The surface that this nanobody covered was largely helical, with an adjoining loop, and it mixed hydrophobic side chains with small polar and acidic ones. It belonged to a WYL domain-containing protein from Chromatiaceae, of which the sequence here may be a single domain.

Target: MQKYRWEKMKKLQKRICSIPYYRREQYDLLREASIDKETFSISYEEMMAITESTHRDMESKGFHVVRVYVDIYELLEWATSLSISLNPESRTKFAMEKLKELIFSKSVTVCN

Starting nanobody: EVQLVESGGGLVQAGGSLRLSCVASGITVSSHVIAWYRQPPGNERDWVATIFRDFTAYADSVKGRFTVSRDNAKNTLYLQMNSLEPEDTATYYCWDMNNNIWGQGTLVTVSS

Predicted complex (target, then binder):
């Protein structure tokens, strides 16, 4: 996303948040690498339906939602470089970090 | 009980090679995210390399010189260190991300 687009949204006082979107071909790997296996006990299709529902819900609350597509190998390199395990908090933090270089916003909020 | 035991450290001349081992018990290393770290004397612990299935990643400072590998039959990880430099002097640890468990470490000293 372009820096000027994000600055324009801040001037409109719209809250911006990121949602991690996972790749189908990496879903089983993500489950295996994550400590919270129960999170991935549902099918990829069910996970994506929940993610899309969350996206719509946050938009209805006034957030501009940004999709961050997660690559498991990039996530693993990031997490291990910081000595942190993969769990809901760290996956969400990774998505926010990916967005952060384009936004110096005080209003960046992690989506559900 | 999950346990990781590093070995193979010692004194080596600059330009030399050394192979470290990390023997695991209580887990199957082929299904876990395992990383090598090092702590230089008086410094913070630094990430060195990660292995998960066929994925490997390396810190920039060791790329091309260090290779991580796995022997599933022995439930053991290896760190092959070539072209060693005095800056590689550190205690080397393996870390199991899935359990957040560290080994006790093995000391590598590289002399000029």
């Amino acid at each position: 996303m372009q820096k000027y687009r994000w600055e324009k949204m801040k001037k409109l006082q719209k809250r911006i948040c990121s949602i991690p979107y996972y790749r189908r071909e990496q879903y089983d790997l993500l489950r295996e690498a994550s400590i919270d296996k129960e999170t991935f006990s549902i099918s990829y299709e069910e996970m994506m339906a929940i993610t899309e529902s969350t996206h719509r819900d946050m938009e209805s609350k006034g957030f501009h939602v940004v999709r961050v597509y997660v690559d498991i190998y990039e996530l693993l390199e990031w997490a291990t470089s910081l000595s942190i395990s993969l769990n809901p908090e760290s996956r969400t933090k990774f998505a926010m970090e990916k967005l952060k270089e384009l936004i110096f916003s005080k209003s960046v909020t992690v989506c559900n | 009980e999950v346990q990781l035991v590093e070995s193979g450290g010692g004194l080596v001349q600059a330009g030399g090679s050394l192979r470290l081992s990390c023997v695991a018990s209580g887990i199957t290393v082929s299904s876990h995210v395992i990383a090598w770290y090092r702590q230089p004397p008086g410094n913070e612990r630094d990430w060195v390399a990660t292995i998960f299935r066929d994925f490997t990643a390396y810190a920039d400072s060791v790329k091309g010189r260090f290779t991580v590998s796995r022997d599933n039959a022995k439930n053991t990880l290896y760190l092959q260190m070539n072209s060693l430099e005095p800056e590689d002097t550190a205690t080397y640890y393996c870390w199991d991300m899935n359990n957040n468990i560290w080994g006790q470490g093995t000391l590598v000293t590289v002399s000029s």

Every structure and binding outcome was inferred by computation, and nothing was measured. Residues were numbered sequentially along each chain, not by an antibody scheme. Each variant was made from the best design so far, called the parent, and compared with it.

The first substitution was A35K, in CDR1, where the binder's alanine just grazed target Thr80. It seemed to diminish predicted affinity greatly. The variant could not be placed on the target with confidence. A long, charged lysine probably found neither room nor a partner in a space that had held a methyl group.

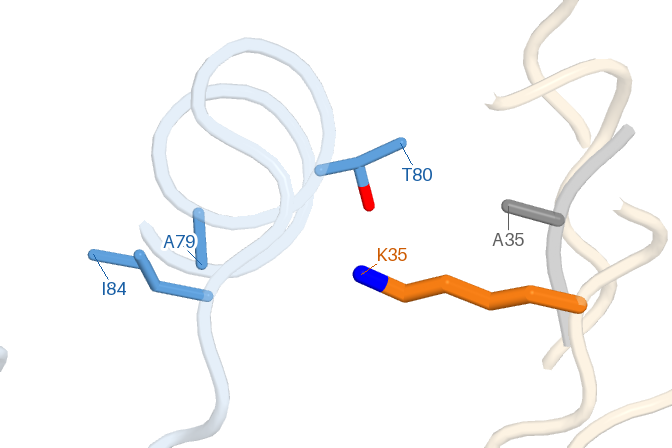
A35K near target Ala79, Thr80 and Ile84, with the old side chain in gray, the new one in orange and target residues in blue. The close-ups each come from a single predicted structure, whose polar contacts are dashed; only those that persist from model to model count as bonds in the text.

V33W changed a CDR1 valine that rested against target Ala33 and Leu76. Our model suggested that it severely hindered recognition of the target. No reliable binding arrangement emerged. Tryptophan is hydrophobic like valine, but its indole ring was probably too large for the site.

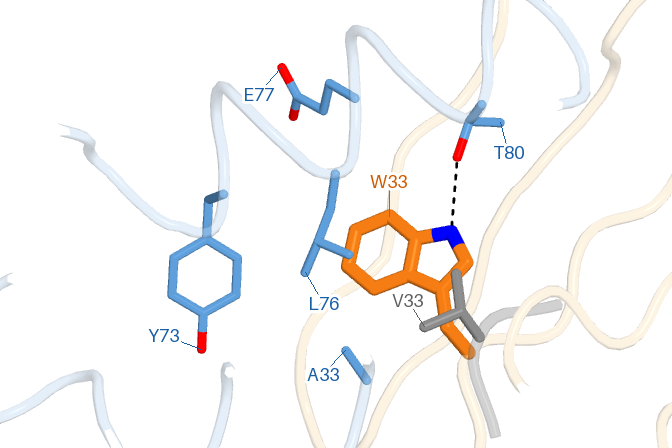
V33W beside target Ala33, Leu76 and Thr80.

In CDR3, W95I replaced a tryptophan lying against target Thr80, Ser83 and Ile84. The upshot was that this variant was predicted to bind about as well as the parent, which was retained. The isoleucine made no lasting contact, and binder Met97 lost its packing on target Leu76, Ala79 and Ser85. The contacts did not explain why these losses cost so little.

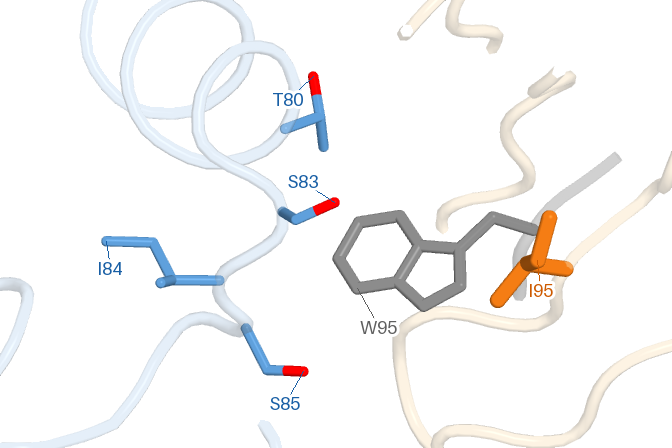
W95I with target Thr80, Ser83, Ile84 and Ser85.

R53H altered a CDR2 arginine that touched target Leu29 and formed a salt bridge with target Glu32. It seemed to enhance predicted affinity, and the variant became the parent. Histidine kept the Leu29 contact and hydrogen-bonded to Glu32, although binder Tyr37 lost a hydrogen bond to the backbone of target Ser83. A shorter, less flexible side chain may have satisfied the glutamate with less loss of freedom.

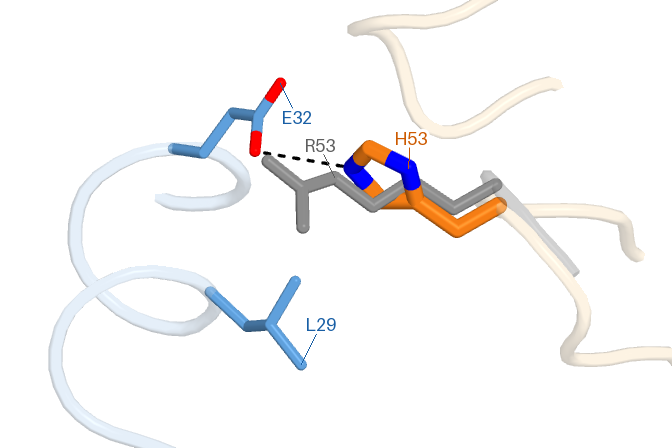
R53H next to target Leu29 and Glu32.

T50S and F52Q were made together in CDR2. Binder Thr50 had packed against and hydrogen-bonded to target Thr80, while binder Phe52 had covered target Leu29, Glu32, Ala33 and Leu76. Our model suggested that the pair badly hindered recognition. The resulting complex was too uncertain to interpret. Both changes removed nonpolar surface, a plausible cause, but their effects could not be separated.

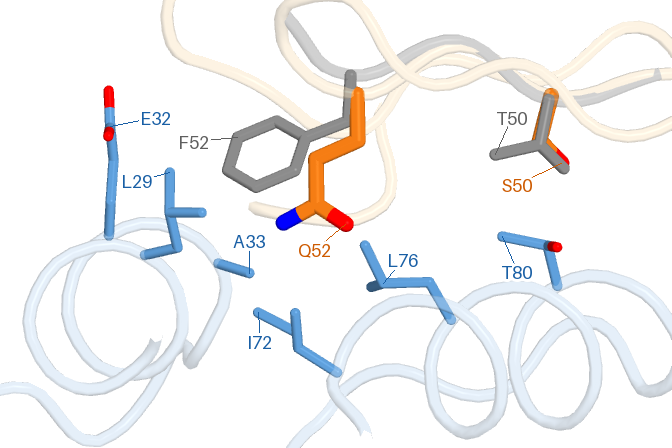
T50S and F52Q laid onto the parent's pose, with target Leu29, Glu32, Ala33, Leu76 and Thr80.

F55K replaced another CDR2 phenylalanine, which leaned on target Tyr73 and Leu76. This variant, it turned out, was expected to bind worse. Lysine still touched Tyr73 but no longer Leu76, suggesting that a narrow, charged chain covered this patch less well than a broad ring.

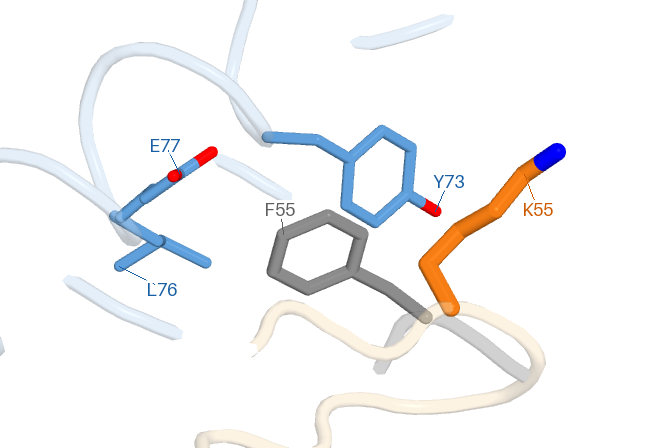
F55K with target Tyr73, Leu76 and Glu77.

F55H put a smaller, polar ring in place of the same phenylalanine. It appeared to diminish computed affinity. Histidine kept target Tyr73 and gained a hydrogen bond to target Glu77, but lost target Leu76. The polar contact apparently did not repay the missing hydrophobic packing.

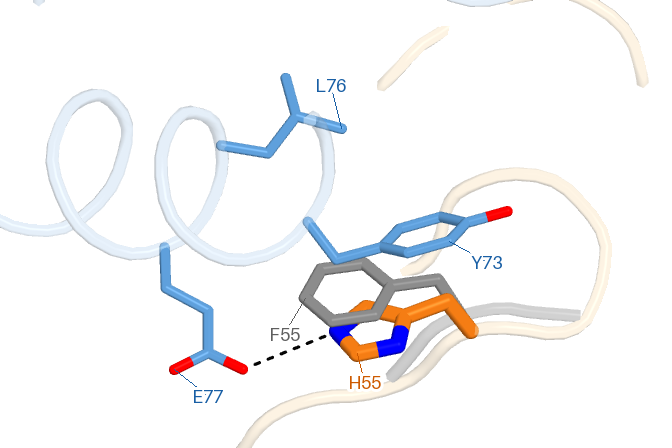
F55H with target Tyr73, Leu76 and Glu77.

F55L exchanged that ring, with its contacts to target Tyr73 and Leu76, for a branched aliphatic group. Our model suggested that it hindered recognition. Leucine, too, touched only Tyr73. Hydrophobicity alone thus seemed insufficient, and the position probably needed the breadth to reach Leu76 as well.

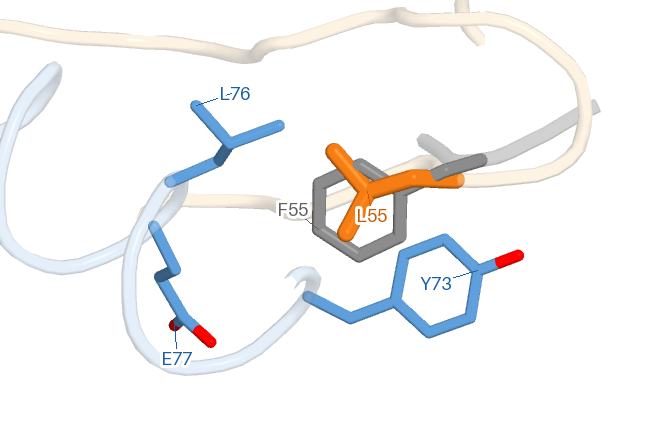
F55L with target Tyr73, Leu76 and Glu77.

F55Y added a hydroxyl to the same ring. The verdict for this variant was that it should bind about the same, by prediction, so the parent stayed. Tyrosine retained both target Tyr73 and Leu76, consistent with a need for a large aromatic face. Elsewhere, binder Ala35, Tyr37 and Trp47 lost packing on target Thr80, Ser83 and Glu77, respectively, with little net effect.

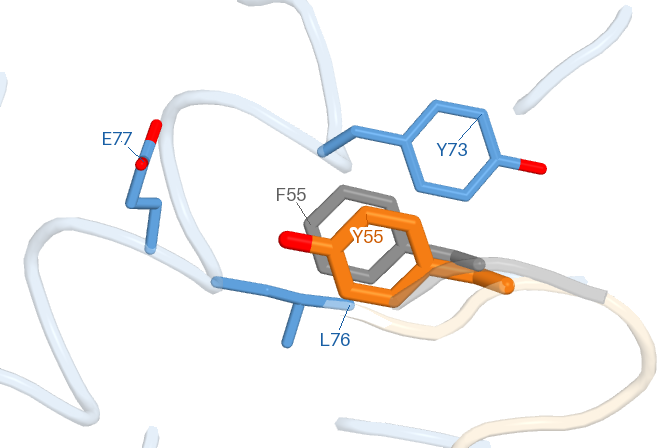
F55Y with target Tyr73, Leu76 and Glu77.

V33I was combined with N98R. Binder Val33 had touched target Ala33 and Leu76, and binder Asn98, in CDR3, had hydrogen-bonded to the backbone of target Glu32. Together they seemed to diminish predicted affinity sharply. The nanobody sat differently, with the isoleucine against target Tyr73, Leu76 and Glu77 and the arginine in a salt bridge with Glu77. Either larger side chain might have dislodged it, and the new contacts evidently did not compensate.

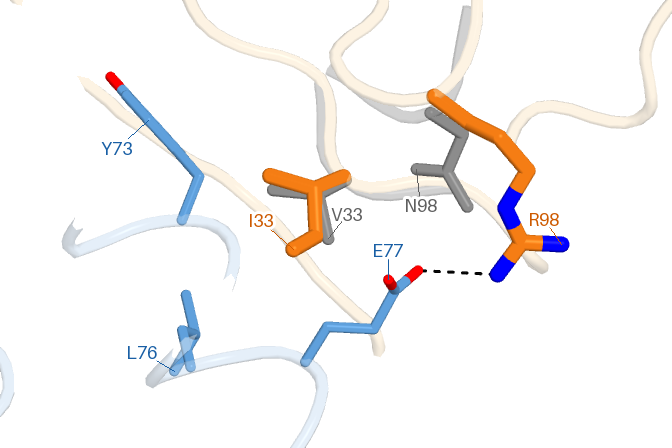
V33I and N98R with target Tyr73, Leu76 and Glu77, the parent binder laid onto the new pose.

Y58D changed a CDR2 tyrosine that only brushed target Glu77. Our model suggested that it had little effect on recognition, and it was not carried forward. The aspartate had no steady contact with the target, so the position was probably too peripheral for its size or charge to matter much.

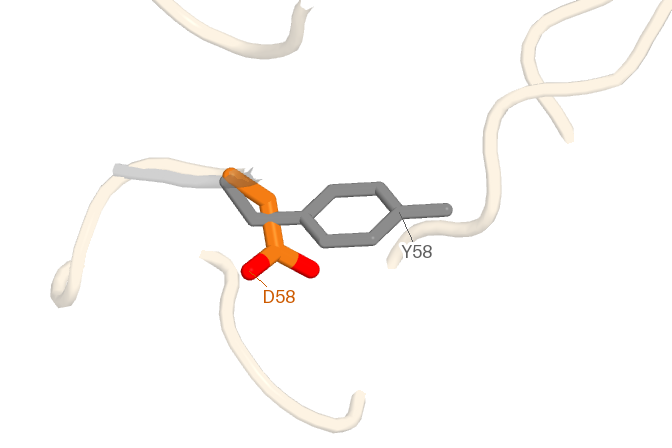
Y58D, with no target residue close enough to be drawn.

V33L returned to the valine that lay against target Ala33 and Leu76. The short of it was that this variant was predicted to bind far worse. It found no dependable placement. Leucine is only one carbon larger and branches farther from the backbone, so the site appeared to be tightly restricted in size and shape.

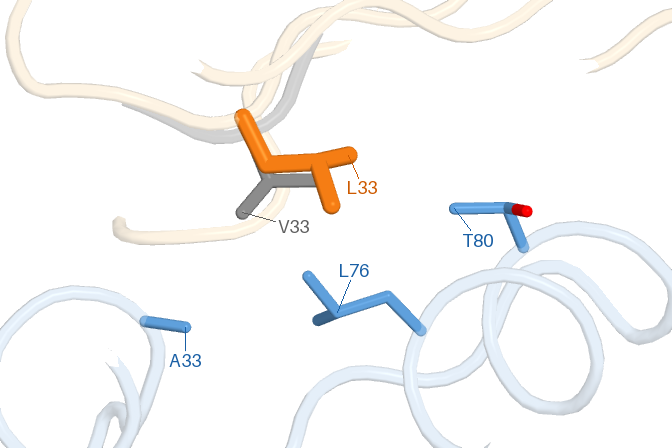
V33L beside target Ala33, Leu76 and Thr80.

N98R was then made alone, replacing the asparagine that bonded to the backbone of target Glu32. It seemed to reduce predicted affinity drastically. No trustworthy complex was obtained. A short amide probably suited this close approach to the backbone better than a long cation. This substitution could therefore have accounted for the earlier paired result, though that did not clear V33I.

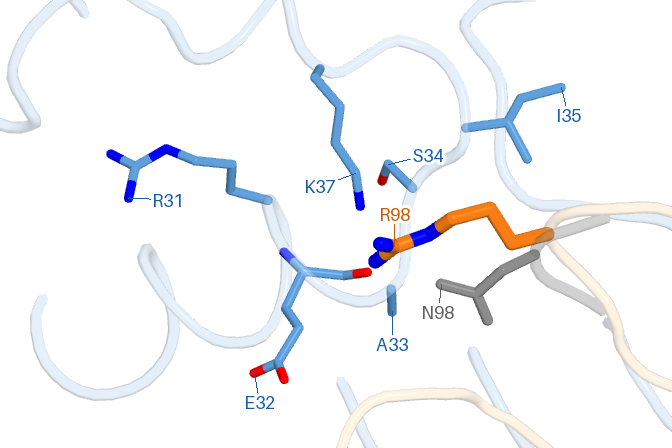
N98R laid onto the parent's pose, near target Arg31, Glu32, Ala33 and Lys37.

T50Q lengthened the binder residue that both packed on target Thr80 and hydrogen-bonded to it. Our model suggested that it strongly hindered recognition. The binding geometry became uncertain. Glutamine can form hydrogen bonds too, but its longer chain probably could not fit where threonine had held a hydroxyl and a methyl close to the helix.

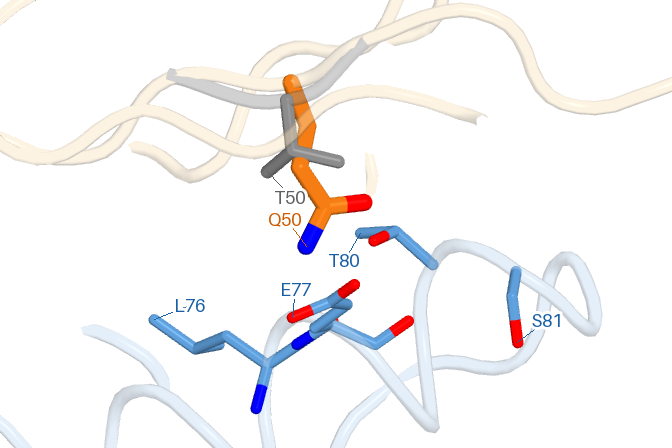
T50Q laid onto the parent's pose, near target Leu76, Glu77, Thr80 and Ser81.

F52P replaced the ring that spanned target Leu29, Glu32, Ala33 and Leu76. This variant, as it happened, was expected to bind far worse. The model could not settle on a convincing complex. Proline offered much less surface, and its constrained backbone may also have distorted CDR2.

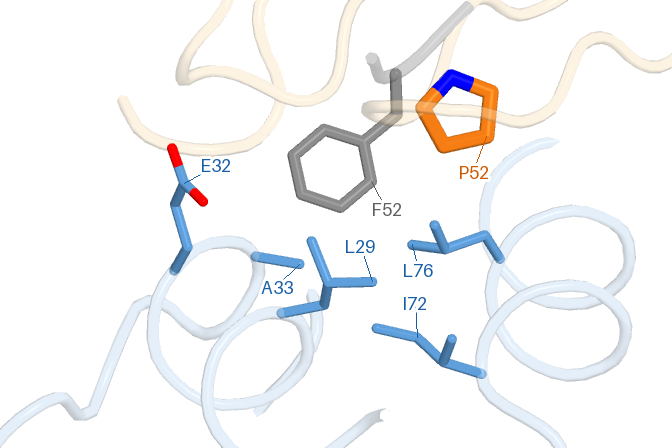
F52P laid onto the parent's pose, with target Leu29, Glu32, Ala33 and Leu76.

V33T and M97Q were introduced together. Binder Val33 had contacted target Ala33 and Leu76, while binder Met97 had packed on target Leu76, Ala79, Thr80 and Ser85 and bonded to Ser85 through its own backbone. The pair seemed to enhance predicted affinity, and this variant became the parent.

The threonine kept only Leu76, and the glutamine packed on Thr80 and hydrogen-bonded to the backbone of target Ile84. Binder Tyr37 gained bonds to the backbone of target Ser81 and Ser83, while binder Ala35 and His53 lost their packing on target Thr80 and Leu29, respectively. Threonine preserved valine's size, and glutamine may have suited the loop's available backbone groups, but neither could be credited alone.

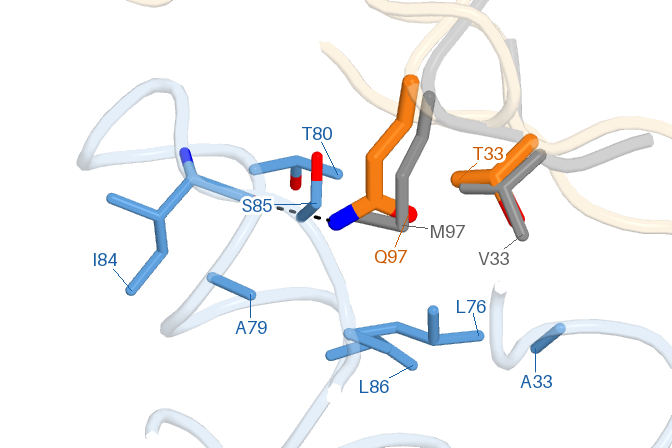
V33T and M97Q with target Ala33, Leu76, Thr80, Ile84 and Ser85.

F52I placed an aliphatic side chain where the phenylalanine still covered target Leu29, Glu32, Ala33 and Leu76. Our model suggested that it hindered recognition. Isoleucine touched target Leu29, Tyr73 and Leu76 but left Glu32 and Ala33. Binder His53 traded its Glu32 contacts for Leu29, and binder Trp47 lost target Glu77, although binder Gln97 gained a bond to the backbone of Ala33. The flat ring probably filled this site better and helped position its neighbor.

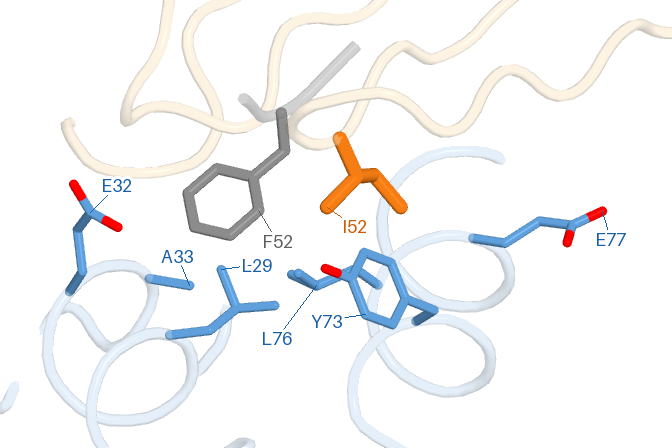
F52I with target Leu29, Glu32, Ala33, Tyr73 and Leu76.

F55W enlarged a ring that, in this parent, rested only on target Tyr73. The upshot was that the variant was predicted to bind better, and it became the parent. Tryptophan spread across target Tyr73, Leu76 and Glu77. Binder Gln97 also exchanged its bond to the backbone of target Ile84 for bonds to the backbone of target Ala33 and Leu86, and its own backbone bonded to target Ser85. As with the other substitutions here, broad coverage that included Leu76 seemed to be what the site favored.

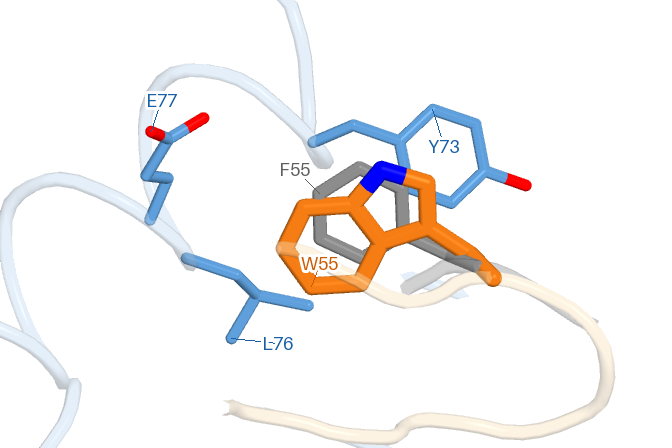
F55W with target Tyr73, Leu76 and Glu77.

T33I replaced the CDR1 threonine that touched target Leu76. It seemed to diminish predicted affinity greatly. Isoleucine reached both target Ala33 and Leu76, and binder Gln97 gained bonds to target Thr80 and the Ile84 backbone. However, Gln97 lost its bond to the Ala33 backbone, binder Trp47 lost target Glu77, and binder Trp95 lost Thr80. The extra bulk probably disturbed the surrounding fit, as it appeared to whenever this position grew beyond valine.

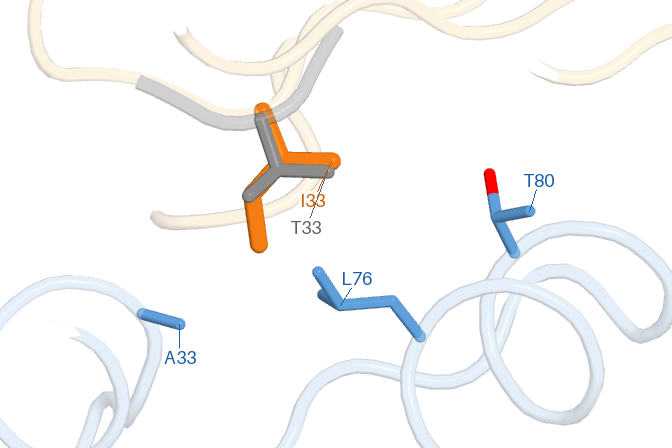
T33I beside target Ala33, Leu76 and Thr80.

The best design overall was therefore the F55W variant, which also carried R53H, V33T and M97Q. It was predicted to bind far better than the starting nanobody, and its interface was modelled with confidence.

Final nanobody: EVQLVESGGGLVQAGGSLRLSCVASGITVSSHTIAWYRQPPGNERDWVATIFHDWTAYADSVKGRFTVSRDNAKNTLYLQMNSLEPEDTATYYCWDQNNNIWGQGTLVTVSS

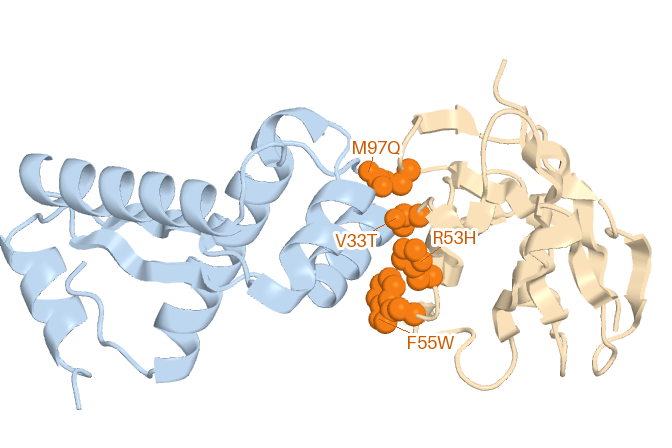
The whole final complex, with the target in pale blue, the binder in pale orange and the side chains that differ from the start as orange spheres.

Taken together, the predictions favored large aromatic side chains over the target's helices: phenylalanine at binder position 52, spanning target Leu29, Ala33 and Leu76, and tryptophan at binder position 55, covering target Tyr73, Leu76 and Glu77. Near target Leu76 and Thr80 they favored compact binder residues, namely threonine or valine at 33, alanine at 35 and threonine at 50.

Among polar contacts, the predictions preferred binder His53 and Asn98 to arginine for meeting the side chain and backbone of target Glu32. Binder Gln97, tested only alongside Thr33, reached the backbone of the target's loop. Framework Tyr37 and Trp47 of the binder lay along the target from Glu77 to Ser83 but were never varied, while binder positions 58 and 95 each tolerated the substitution tried. The changes to avoid, by these predictions, were extra bulk at binder positions 33, 35 and 50, arginine at 98, and smaller or nonaromatic side chains at 52 and 55.